The most distinctive feature of this binding site is an arginine in the loop that joins two strands of the target. It carries a positive charge at the end of a long side chain, so it can offer a binder a salt bridge, hydrogen bonds and a surface to lie against. The target is a type II and III secretion system protein from Pseudomonas, possibly a single domain of it, and the binder is a nanobody of 124 residues. Every structure and every ranking described here comes from computation; none has been measured.

Target sequence: MRWKIALLLLASASAASVQAADLKFSSAVDFTKMEVLLKDDQGANPDLVHLSVALAPAATERARAISLEALGQPLNLSINGQHISTGTVRSELGGELRITMSRSVAKRLLPTLID
Starting nanobody sequence: QVQLVESGGGLVQAGGSLTLSCVASGRTISTYNMGWFRQAPGKEREFVAAISGRSGSTNYADSVKGRFTISRDDAKNTVYLQMNSLKPEETAVYYCAAGEPSVFEDLDWDYDYWGQGTQVTVSS

Modelled complex:
Amino acid sequence: MRWKIALLLLASASAASVQAADLKFSSAVDFTKMEVLLKDDQGANPDLVHLSVALAPAATERARAISLEALGQPLNLSINGQHISTGTVRSELGGELRITMSRSVAKRLLPTLID
Amino acid sequence: QVQLVESGGGLVQAGGSLTLSCVASGRTISTYNMGWFRQAPGKEREFVAAISGRSGSTNYADSVKGRFTISRDDAKNTVYLQMNSLKPEETAVYYCAAGEPSVFEDLDWDYDYWGQGTQVTVSS
């Protein structure tokens, strides 16, 4: 794991490596409802896609626990094995989430959501 | 749709204080994540503070922690940014933003509605 690299976070030793938490969803198991907003004229960037999801109870608890443990730290978000984005977790996650991604990521992800 | 109007900007001396307000209309903001961002001339827009619609939790950029406070008054459909101990490098246009609950609160791409901005100028 590099990049990152430029800067950083902490391991058991004070290392240059970044220790990001991982939040991984499987849409078939973890999402009870999915909606995709493909275009929003009120939105600023046509290169973005928004996926709104409702999480199954077990996935909600998993997201809550991971987000609480990773507060203030980087979190890697993936769905169905596809990396979606990395950002800093600032608050506890709940059972209804909007997930923003680039259009290129969406092109790879969306077919997997409907099989 | 949600319309956001900022006010309260102006000229203030370094070390001074200023309170920004953001009044929302068109829809209640009680369930939205609300954020403040700022953009200085020639720089990219940067995150300042957010308050979660889900939990009411507040989050701040490291550069403003302990000096800035975000709050909301849902009855007035308004979000505030109290800025204390202002520094000249905090001169910028400050924007209020609103978005549905998302995984990350400090990324501008997760906010759907933006105000026109209010200028804050901190003189040295």
């Amino acid at each position: 794991m590099r990049w990152k690299i430029a800067l950083l976070l902490l391991a058991s030793a004070s290392a240059a490596s970044v220790q990001a938490a991982d939040l991984k969803f499987s849409s078939a198991v973890d999402f009870t409802k999915m909606e995709v907003l493909l275009k929003d004229d009120q939105g600023a960037n046509p290169d973005l896609v928004h996926l709104s999801v409702a999480l199954a109870p077990a996935a909600t608890e998993r997201a809550r626990a991971i987000s609480l443990e990773a507060l203030g730290q980087p979190l890697n978000l993936s769905i169905n094995g596809q990396h979606i984005s990395t950002g800093t977790v600032r608050s506890e996650l709940g059972g209804e989430l909007r997930i923003t991604m680039s259009r290129s990521v969406a092109k790879r992800l969306l077919p997997t959501l409907i099989d | 749709q949600v319309q956001l109007v900022e006010s309260g900007g102006g000229l203030v001396q370094a070390g001074g204080s200023l309170t920004l307000s953001c009044v929302a209309s068109g829809r209640t903001i009680s369930t939205y994540n609300m954020g403040w961002f700022r953009q200085a001339p020639g720089k990219e827009r940067e995150f300042v503070a957010a308050i979660s619609g889900r939990s009411g939790s507040t989050n701040y950029a490291d550069s403003v922690k302990g000096r800035f406070t975000i709050s909301r008054d849902d009855a007035k459909n308004t979000v505030y940014l109290q800025m204390n101990s202002l520094k000249p490098e905090e001169t910028a246009v400050y924007y209020c933003a609103a978005g549905e609950p998302s995984v990350f609160e400090d990324l501008d791409w997760d906010y759907d509605y933006w105000g026109q901005g209010t200028q804050v100028t901190v003189s040295s």

The arginine is R90 of the target. Beside it in the loop lie S91, E92, L93 and G94, and the flanking strands add a second arginine, R98, together with a greasy patch that includes L75, L77 and L97. In the starting nanobody, most contacts come from CDR3, the longest of the binding loops. Binder D106 forms a salt bridge with R90, and D112 does the same with R98. F104 lies against L75, S85, T86 and G87, while W109 covers L48, T100 and M101. From CDR2, N59 hydrogen-bonds to the backbone of R90, and F47 of the framework also rests against that arginine. Numbering is sequential along each chain. The starting nanobody is the first incumbent, and each candidate is compared with the incumbent of its moment.

The first candidate carries one substitution, S to G at position 102 in CDR3. S102 makes only light contact with L93 and R98 of the target. The exchange is predicted to be tolerated, ranking about level with the incumbent, which stays in place. G102 keeps the same light contacts and adds one to L97. Removing a small side chain that does little at the interface would be expected to change little.

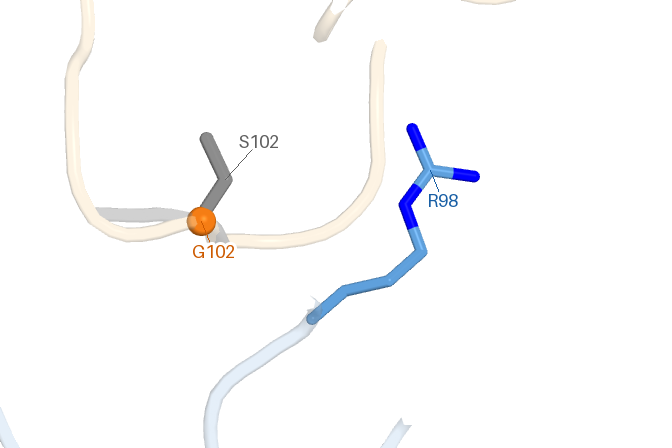
Substitution S to G at position 102, with the old side chain in gray, the new residue in orange and target residue R98 in blue. Dashes in these pictures mark polar contacts in a single prediction; a bond that most other predictions lack is treated as absent in the text.

The next candidate changes E to Y at position 100, also in CDR3. E100 lightly touches S52 and R98 of the target, and its negative charge suits the arginine. This candidate ranks worse, and the incumbent is kept. The model does not place Y100 reliably, so no new contacts can be read from it. Loss of a negative charge near R98 may contribute.

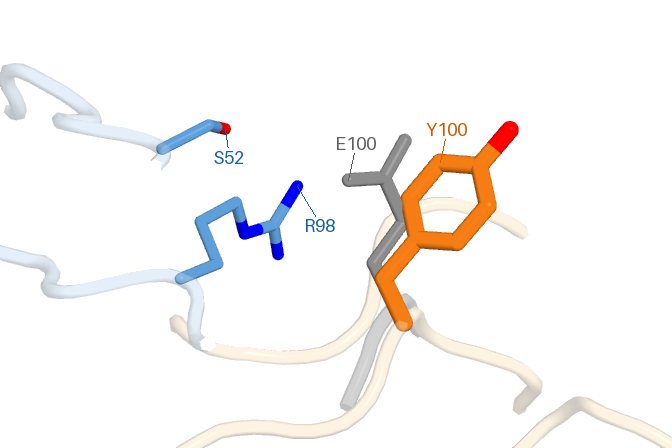
Substitution E to Y at position 100, shown with target residues S52 and R98.

Two CDR3 substitutions come together in the following candidate: S to G at position 102 again, and D to E at position 110. D110 hydrogen-bonds to R98 through its backbone and also hydrogen-bonds to T100. The pair brings a large predicted gain and becomes the new incumbent, with G102 and E110 carried forward. Since S102G alone leaves the ranking about unchanged in the same background, the gain points to D110E, or to the two acting together. The contacts do not explain it: E110 keeps the backbone hydrogen bond to R98, but the one to T100 is absent from this model.

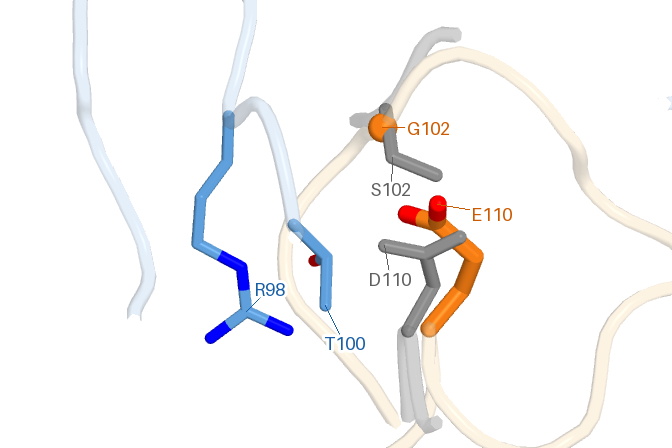
Substitutions S to G at position 102 and D to E at position 110, shown with target residues R98 and T100.

At position 103 the next candidate replaces V with I, a slightly larger greasy side chain. V103 sits in CDR3 against L93. The substitution is predicted to be tolerated, with no clear change in rank, and it is not carried forward. I103 reaches L77 and L97 as well as L93, and the neighboring F104 now also rests against S85. The extra greasy contact fits the leucines, yet it earns no predicted advantage.

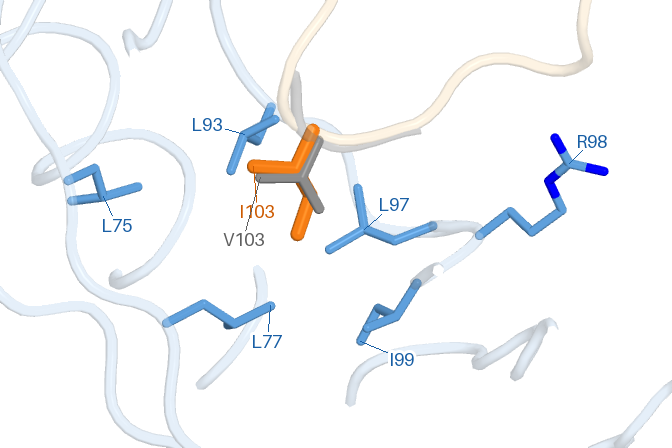
Substitution V to I at position 103, shown with target residues L75, L77, L93, L97, R98 and I99.

A change in CDR2 then joins one in CDR3: A to M at position 50 and E to P at position 100. A50 has no steady contact with the target, whereas E100 now lies against R98. The candidate shows a predicted gain and replaces the incumbent, so M50 and P100 are both kept. M50 lies against R90 and S91, and P100 holds the contact with R98. Elsewhere, N59 gains a hydrogen bond to R90 and E110 one to T100, while V103 loses its packing against L93. A longer, nonpolar side chain at position 50 plausibly helps by covering part of R90, but the two substitutions are not separated here.

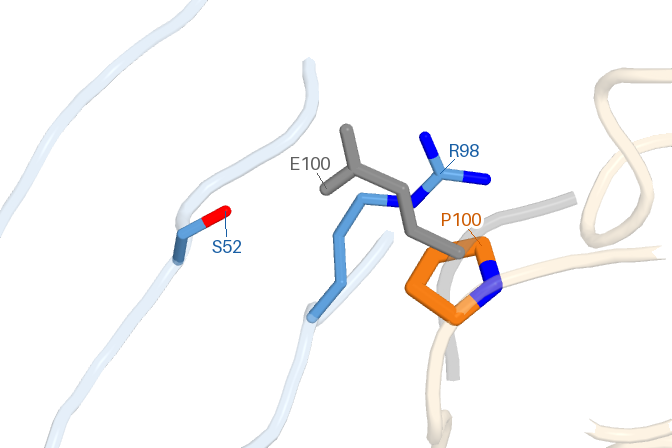
Substitution E to P at position 100, shown with target residues S52 and R98.

The next pair falls on neighboring CDR3 residues, F to T at position 104 and D to F at position 106. F104 lies across L75, L77, S85, T86, G87 and T88, and D106 holds its salt bridge with R90. The combination is predicted to be severely damaging, and the incumbent stands. Neither new residue is placed with confidence. T104 is smaller and more polar than F104, and F106 cannot pair with the charge of R90; either change could account for the loss.

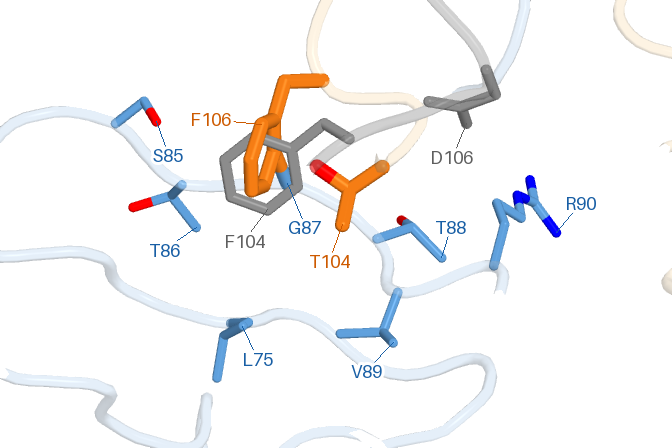
Substitutions F to T at position 104 and D to F at position 106, shown with target residues L75, S85, T86, G87, T88, V89 and R90.

Position 104 changes again in a candidate that combines F to G there with E to D at position 105. F104 has the broad contacts just described, and E105 hydrogen-bonds to S91. The candidate ranks far worse and is set aside. Its model gives no dependable position for G104 or D105. Glycine has no side chain with which to cover the patch, which probably matters, although the shorter acid at position 105 may also play a part.

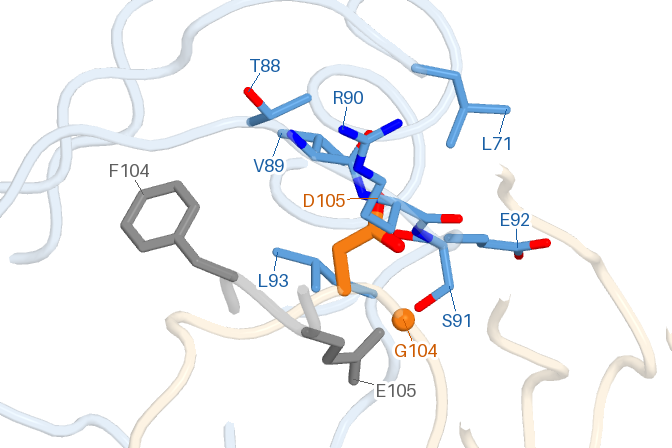
Substitutions F to G at position 104 and E to D at position 105, with the variant laid onto the earlier design's pose near target residues L71, T88, V89, R90, S91, E92 and L93.

Another candidate returns two positions to their starting residues, G to S at 102 and E to D at 110. G102 lightly touches L93, L97 and R98, while E110 makes its backbone hydrogen bond to R98 and a further hydrogen bond to T100. A large predicted loss follows, and the incumbent is retained. S102 and D110 nevertheless show the same contacts as the residues they replace, so the contacts offer no reason. The result does agree with the earlier gain from the opposite pair.

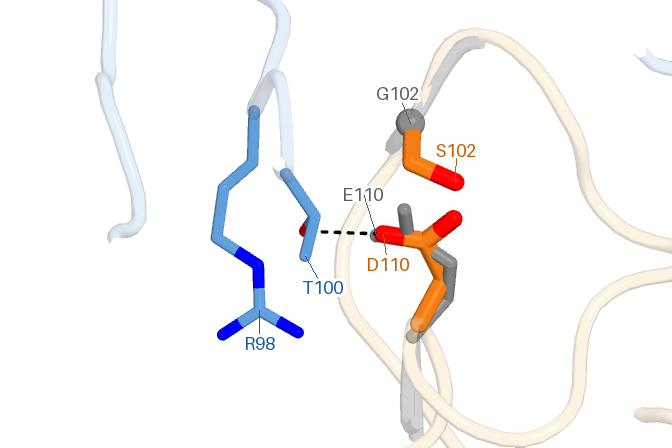
Substitutions G to S at position 102 and E to D at position 110, shown with target residues R98 and T100.

CDR2 and CDR3 are altered together in the next candidate, by S to D at position 57 and F to L at position 104. S57 only grazes S91, and F104 still covers the patch from L75 to T88. This pair ranks far worse, leaving the incumbent unchanged. D57 comes close to E92 of the target, where two negative charges would be expected to repel. L104 keeps contact with L75, S85, T86 and G87 but not with L77 or T88. New hydrogen bonds from D106 to T88 do not rescue the ranking, and the share of each substitution remains unknown.

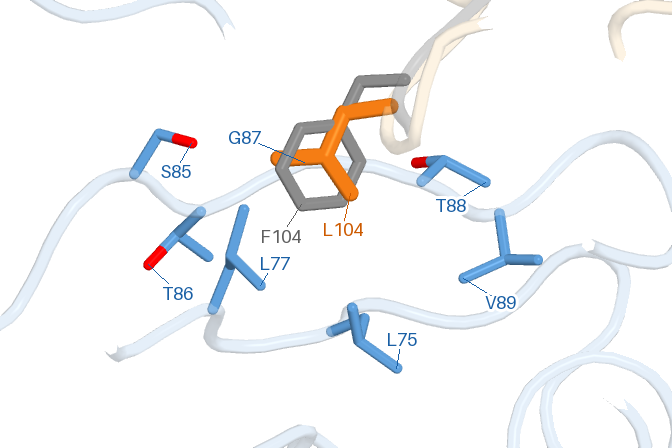
Substitution F to L at position 104, shown with target residues L75, L77, S85, T86, G87, T88 and V89.

At position 109, near the end of CDR3, W is exchanged for Q. W109 rests against L48 and T100. The substitution is predicted to be advantageous, and Q109 enters the new incumbent. Q109 touches the same two residues, so its own contacts do not account for the gain. Elsewhere, F104 extends to V89, and E105 lies against R90 and hydrogen-bonds to its backbone. These added contacts may contribute; at the least, a large aromatic ring seems unnecessary at position 109.

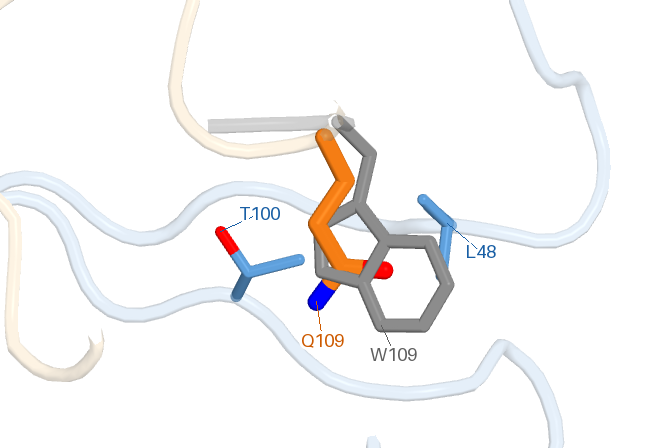
Substitution W to Q at position 109, shown with target residues L48 and T100.

V to I at position 103 returns in the next candidate, now beside P to K at position 100. P100 lies against R98, and V103 lightly touches a group of residues that includes L77, L93, L97 and I99. The outcome is a large predicted loss, and neither substitution is kept. I103 packs against those four residues, and K100 remains against R98, but M50, Y60 and F104 lose contacts with R90 or V89. Because V103I alone was tolerated in an earlier background, K100 is the likelier cause: it sets a positive charge beside the positive R98.

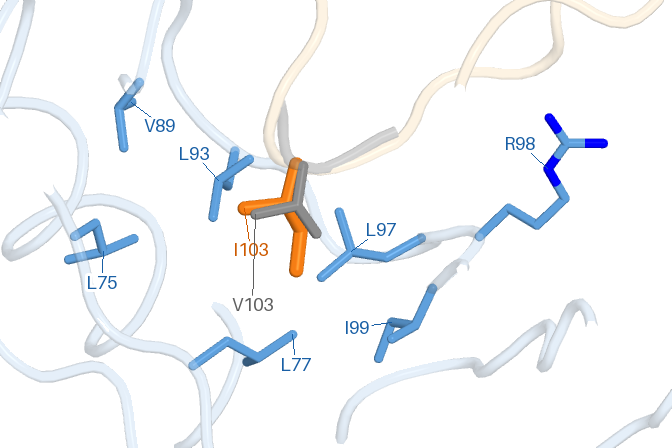
Substitution V to I at position 103, shown with target residues L75, L77, V89, L93, L97, R98 and I99.

The following candidate introduces two lysines, N to K at position 59 and F to K at position 104. N59 hydrogen-bonds to R90 and to its backbone, while F104 lies over the strand residues from L75 to V89. The double substitution is predicted to be strongly damaging, and the incumbent remains. Neither lysine has a trustworthy position in the model. K59 would bring positive charge toward R90, and K104 would bring it to a largely greasy patch; both are plausible faults, but they cannot be separated.

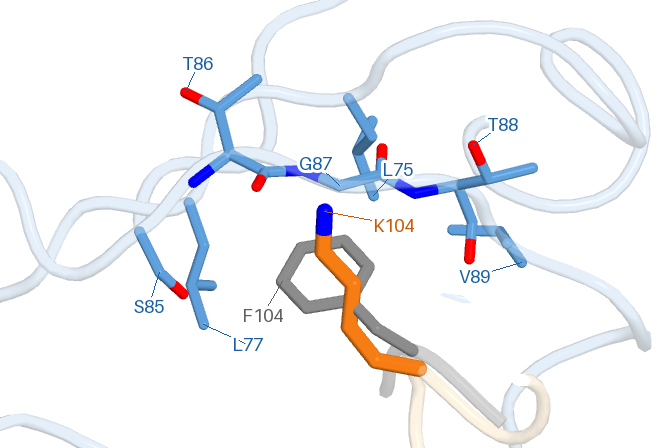
Substitution F to K at position 104, with the variant laid onto the earlier design's pose near target residues L75, L77, S85, T86, G87, T88 and V89.

F to L at position 104 appears a second time, here with S to G at position 52 of CDR2. Binder S52 only brushes S91, whereas F104 makes broad contact with the patch. The candidate ranks far worse and is not adopted. Both new residues are poorly defined in the model. Given how little S52 touches, the loss more probably follows from replacing the aromatic ring with a smaller side chain, though no single substitution tests this.

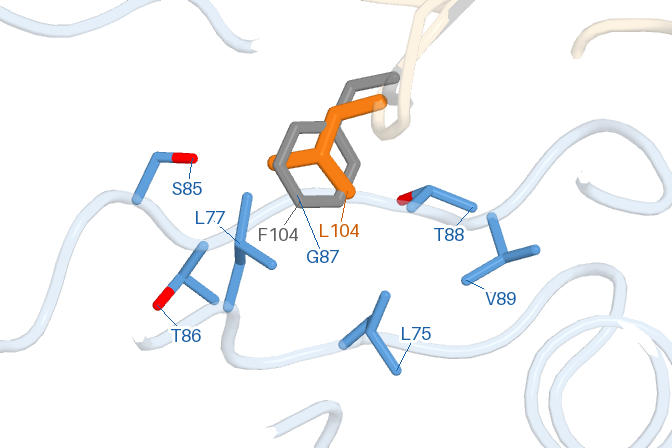
Substitution F to L at position 104, shown with target residues L75, L77, S85, T86, G87, T88 and V89.

A candidate with F to Y at position 104 and E to I at position 110 keeps an aromatic ring at the first site but removes the acid at the second. F104 covers the same patch, and E110 hydrogen-bonds to T100 and, through its backbone, to R98. The pair incurs a large predicted loss, so the incumbent holds. Y104 forms hydrogen bonds with S85 and the backbone of L75, while I110 packs against L37, H50 and R98. The whole pose shifts, however, and F47 and M50 lose their contacts with R90. New polar contacts evidently do not compensate in this model, but which substitution drives the shift is unclear.

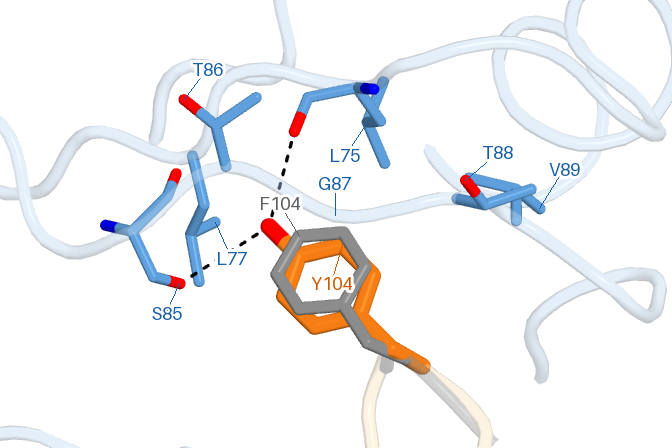
Substitution F to Y at position 104, shown with target residues L75, L77, S85, T86, G87, T88 and V89.

Next come P to D at position 100 and E to I at position 105. P100 rests against R98; E105 lies against R90 and hydrogen-bonds to S91 and to the backbone of R90. Together the substitutions are predicted to be severely damaging, and both are dropped. The model places neither D100 nor I105 reliably. I105 lacks the charge and hydrogen-bonding groups of E105, a likely part of the loss, while a negative charge near R98 gives no evident rescue.

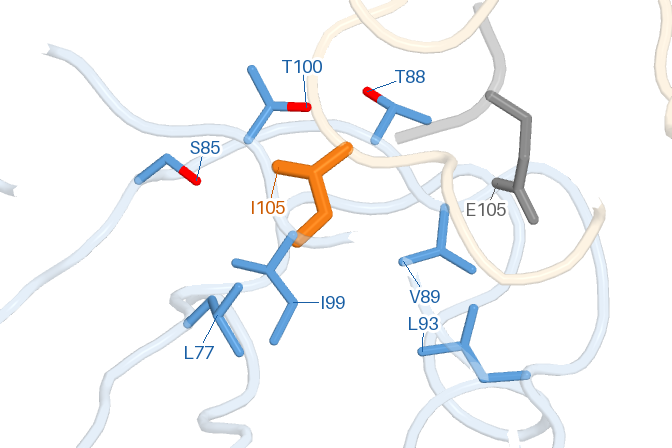
Substitution E to I at position 105, with the variant laid onto the earlier design's pose near target residues L77, S85, T88, V89, L93, I99 and T100.

Two neighbors at the end of CDR3 change in the next candidate, Y to W at position 111 and D to S at position 112. Y111 touches R98 only lightly, but D112 forms a salt bridge with it. The candidate ranks far worse, and the incumbent is unchanged. Neither W111 nor S112 holds a steady contact with the target; the pose moves, and F47 and M50 come away from R90. Serine carries no charge to pair with R98, which probably contributes to the loss.

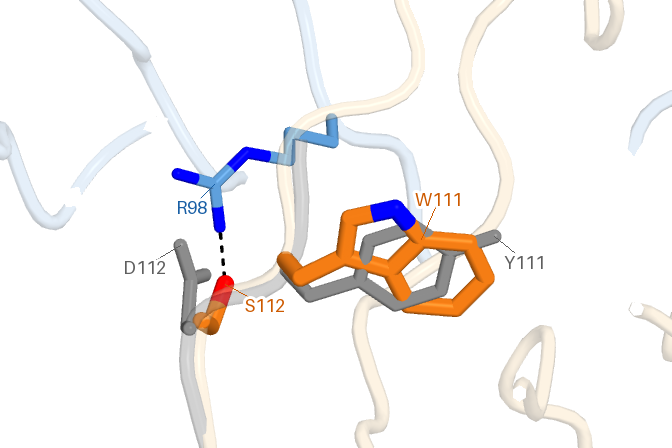
Substitutions Y to W at position 111 and D to S at position 112, with the old binder laid onto the new pose near target residue R98.

The remaining candidate combines G to L at position 102 with E to G at position 110. G102 makes light contacts with L93, L97 and R98, and E110 hydrogen-bonds to T100 and, through its backbone, to R98. A large predicted loss results, and the incumbent is kept. Neither L102 nor G110 has a dependable position. G110 lacks the acidic side chain and L102 adds bulk where there was none; the loss could come from either.

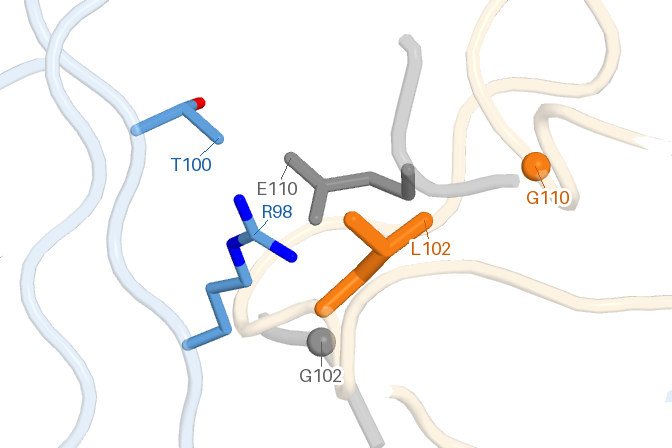
Substitutions G to L at position 102 and E to G at position 110, shown with target residues R98 and T100.

The best design overall is therefore the incumbent formed at the W109Q step. It carries M50, P100, G102, Q109 and E110, and it ranks far better than the starting nanobody.

Final nanobody sequence: QVQLVESGGGLVQAGGSLTLSCVASGRTISTYNMGWFRQAPGKEREFVAMISGRSGSTNYADSVKGRFTISRDDAKNTVYLQMNSLKPEETAVYYCAAGPPGVFEDLDQEYDYWGQGTQVTVSS

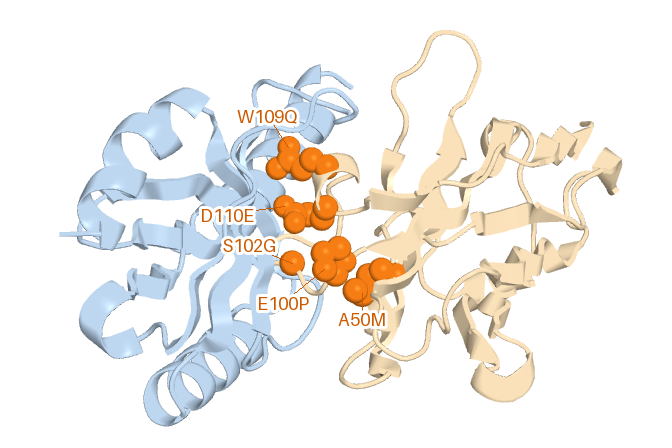
The whole final complex, with the target in pale blue, the binder in pale orange and the side chains that differ from the start as orange spheres.

The predictions favor a binder that surrounds R90 and meets R98 with acid. Around R90, the final model places D106 in a salt bridge, E105 and N59 in hydrogen bonds, and M50 and F47 in packing contacts. Acids at positions 105 and 106 and a neutral polar residue at 59 are thus the sensible choices to keep, although their replacements were tried only in pairs. R54 also forms a salt bridge with E92, and the poor result with D57 nearby, though shared with F104L, is a caution against negative charge there.

Position 104 appears to want phenylalanine, a large, nonpolar, aromatic side chain over the patch from L75 to V89. Threonine, glycine, leucine, lysine and tyrosine all accompany large predicted losses, yet always beside another substitution, so the pattern is suggestive rather than proven. At position 103, valine and isoleucine rank alike when exchanged alone.

Near R98, D112 supplies a salt bridge worth preserving. Glutamate is the favored residue at position 110, where aspartate, isoleucine and glycine all belong to lower-ranked designs, though the contacts do not show why it surpasses aspartate. Proline serves well at position 100 in company with M50; tyrosine alone ranks worse there, and lysine and aspartate occur only in poorly ranked pairs. Glycine suits position 102, but serine is equally acceptable in the starting background. At position 109, glutamine is preferred to tryptophan. In general, the predictions advise against adding positive charge beside the two arginines, removing the acids that face them, or shrinking the aromatic contact at position 104.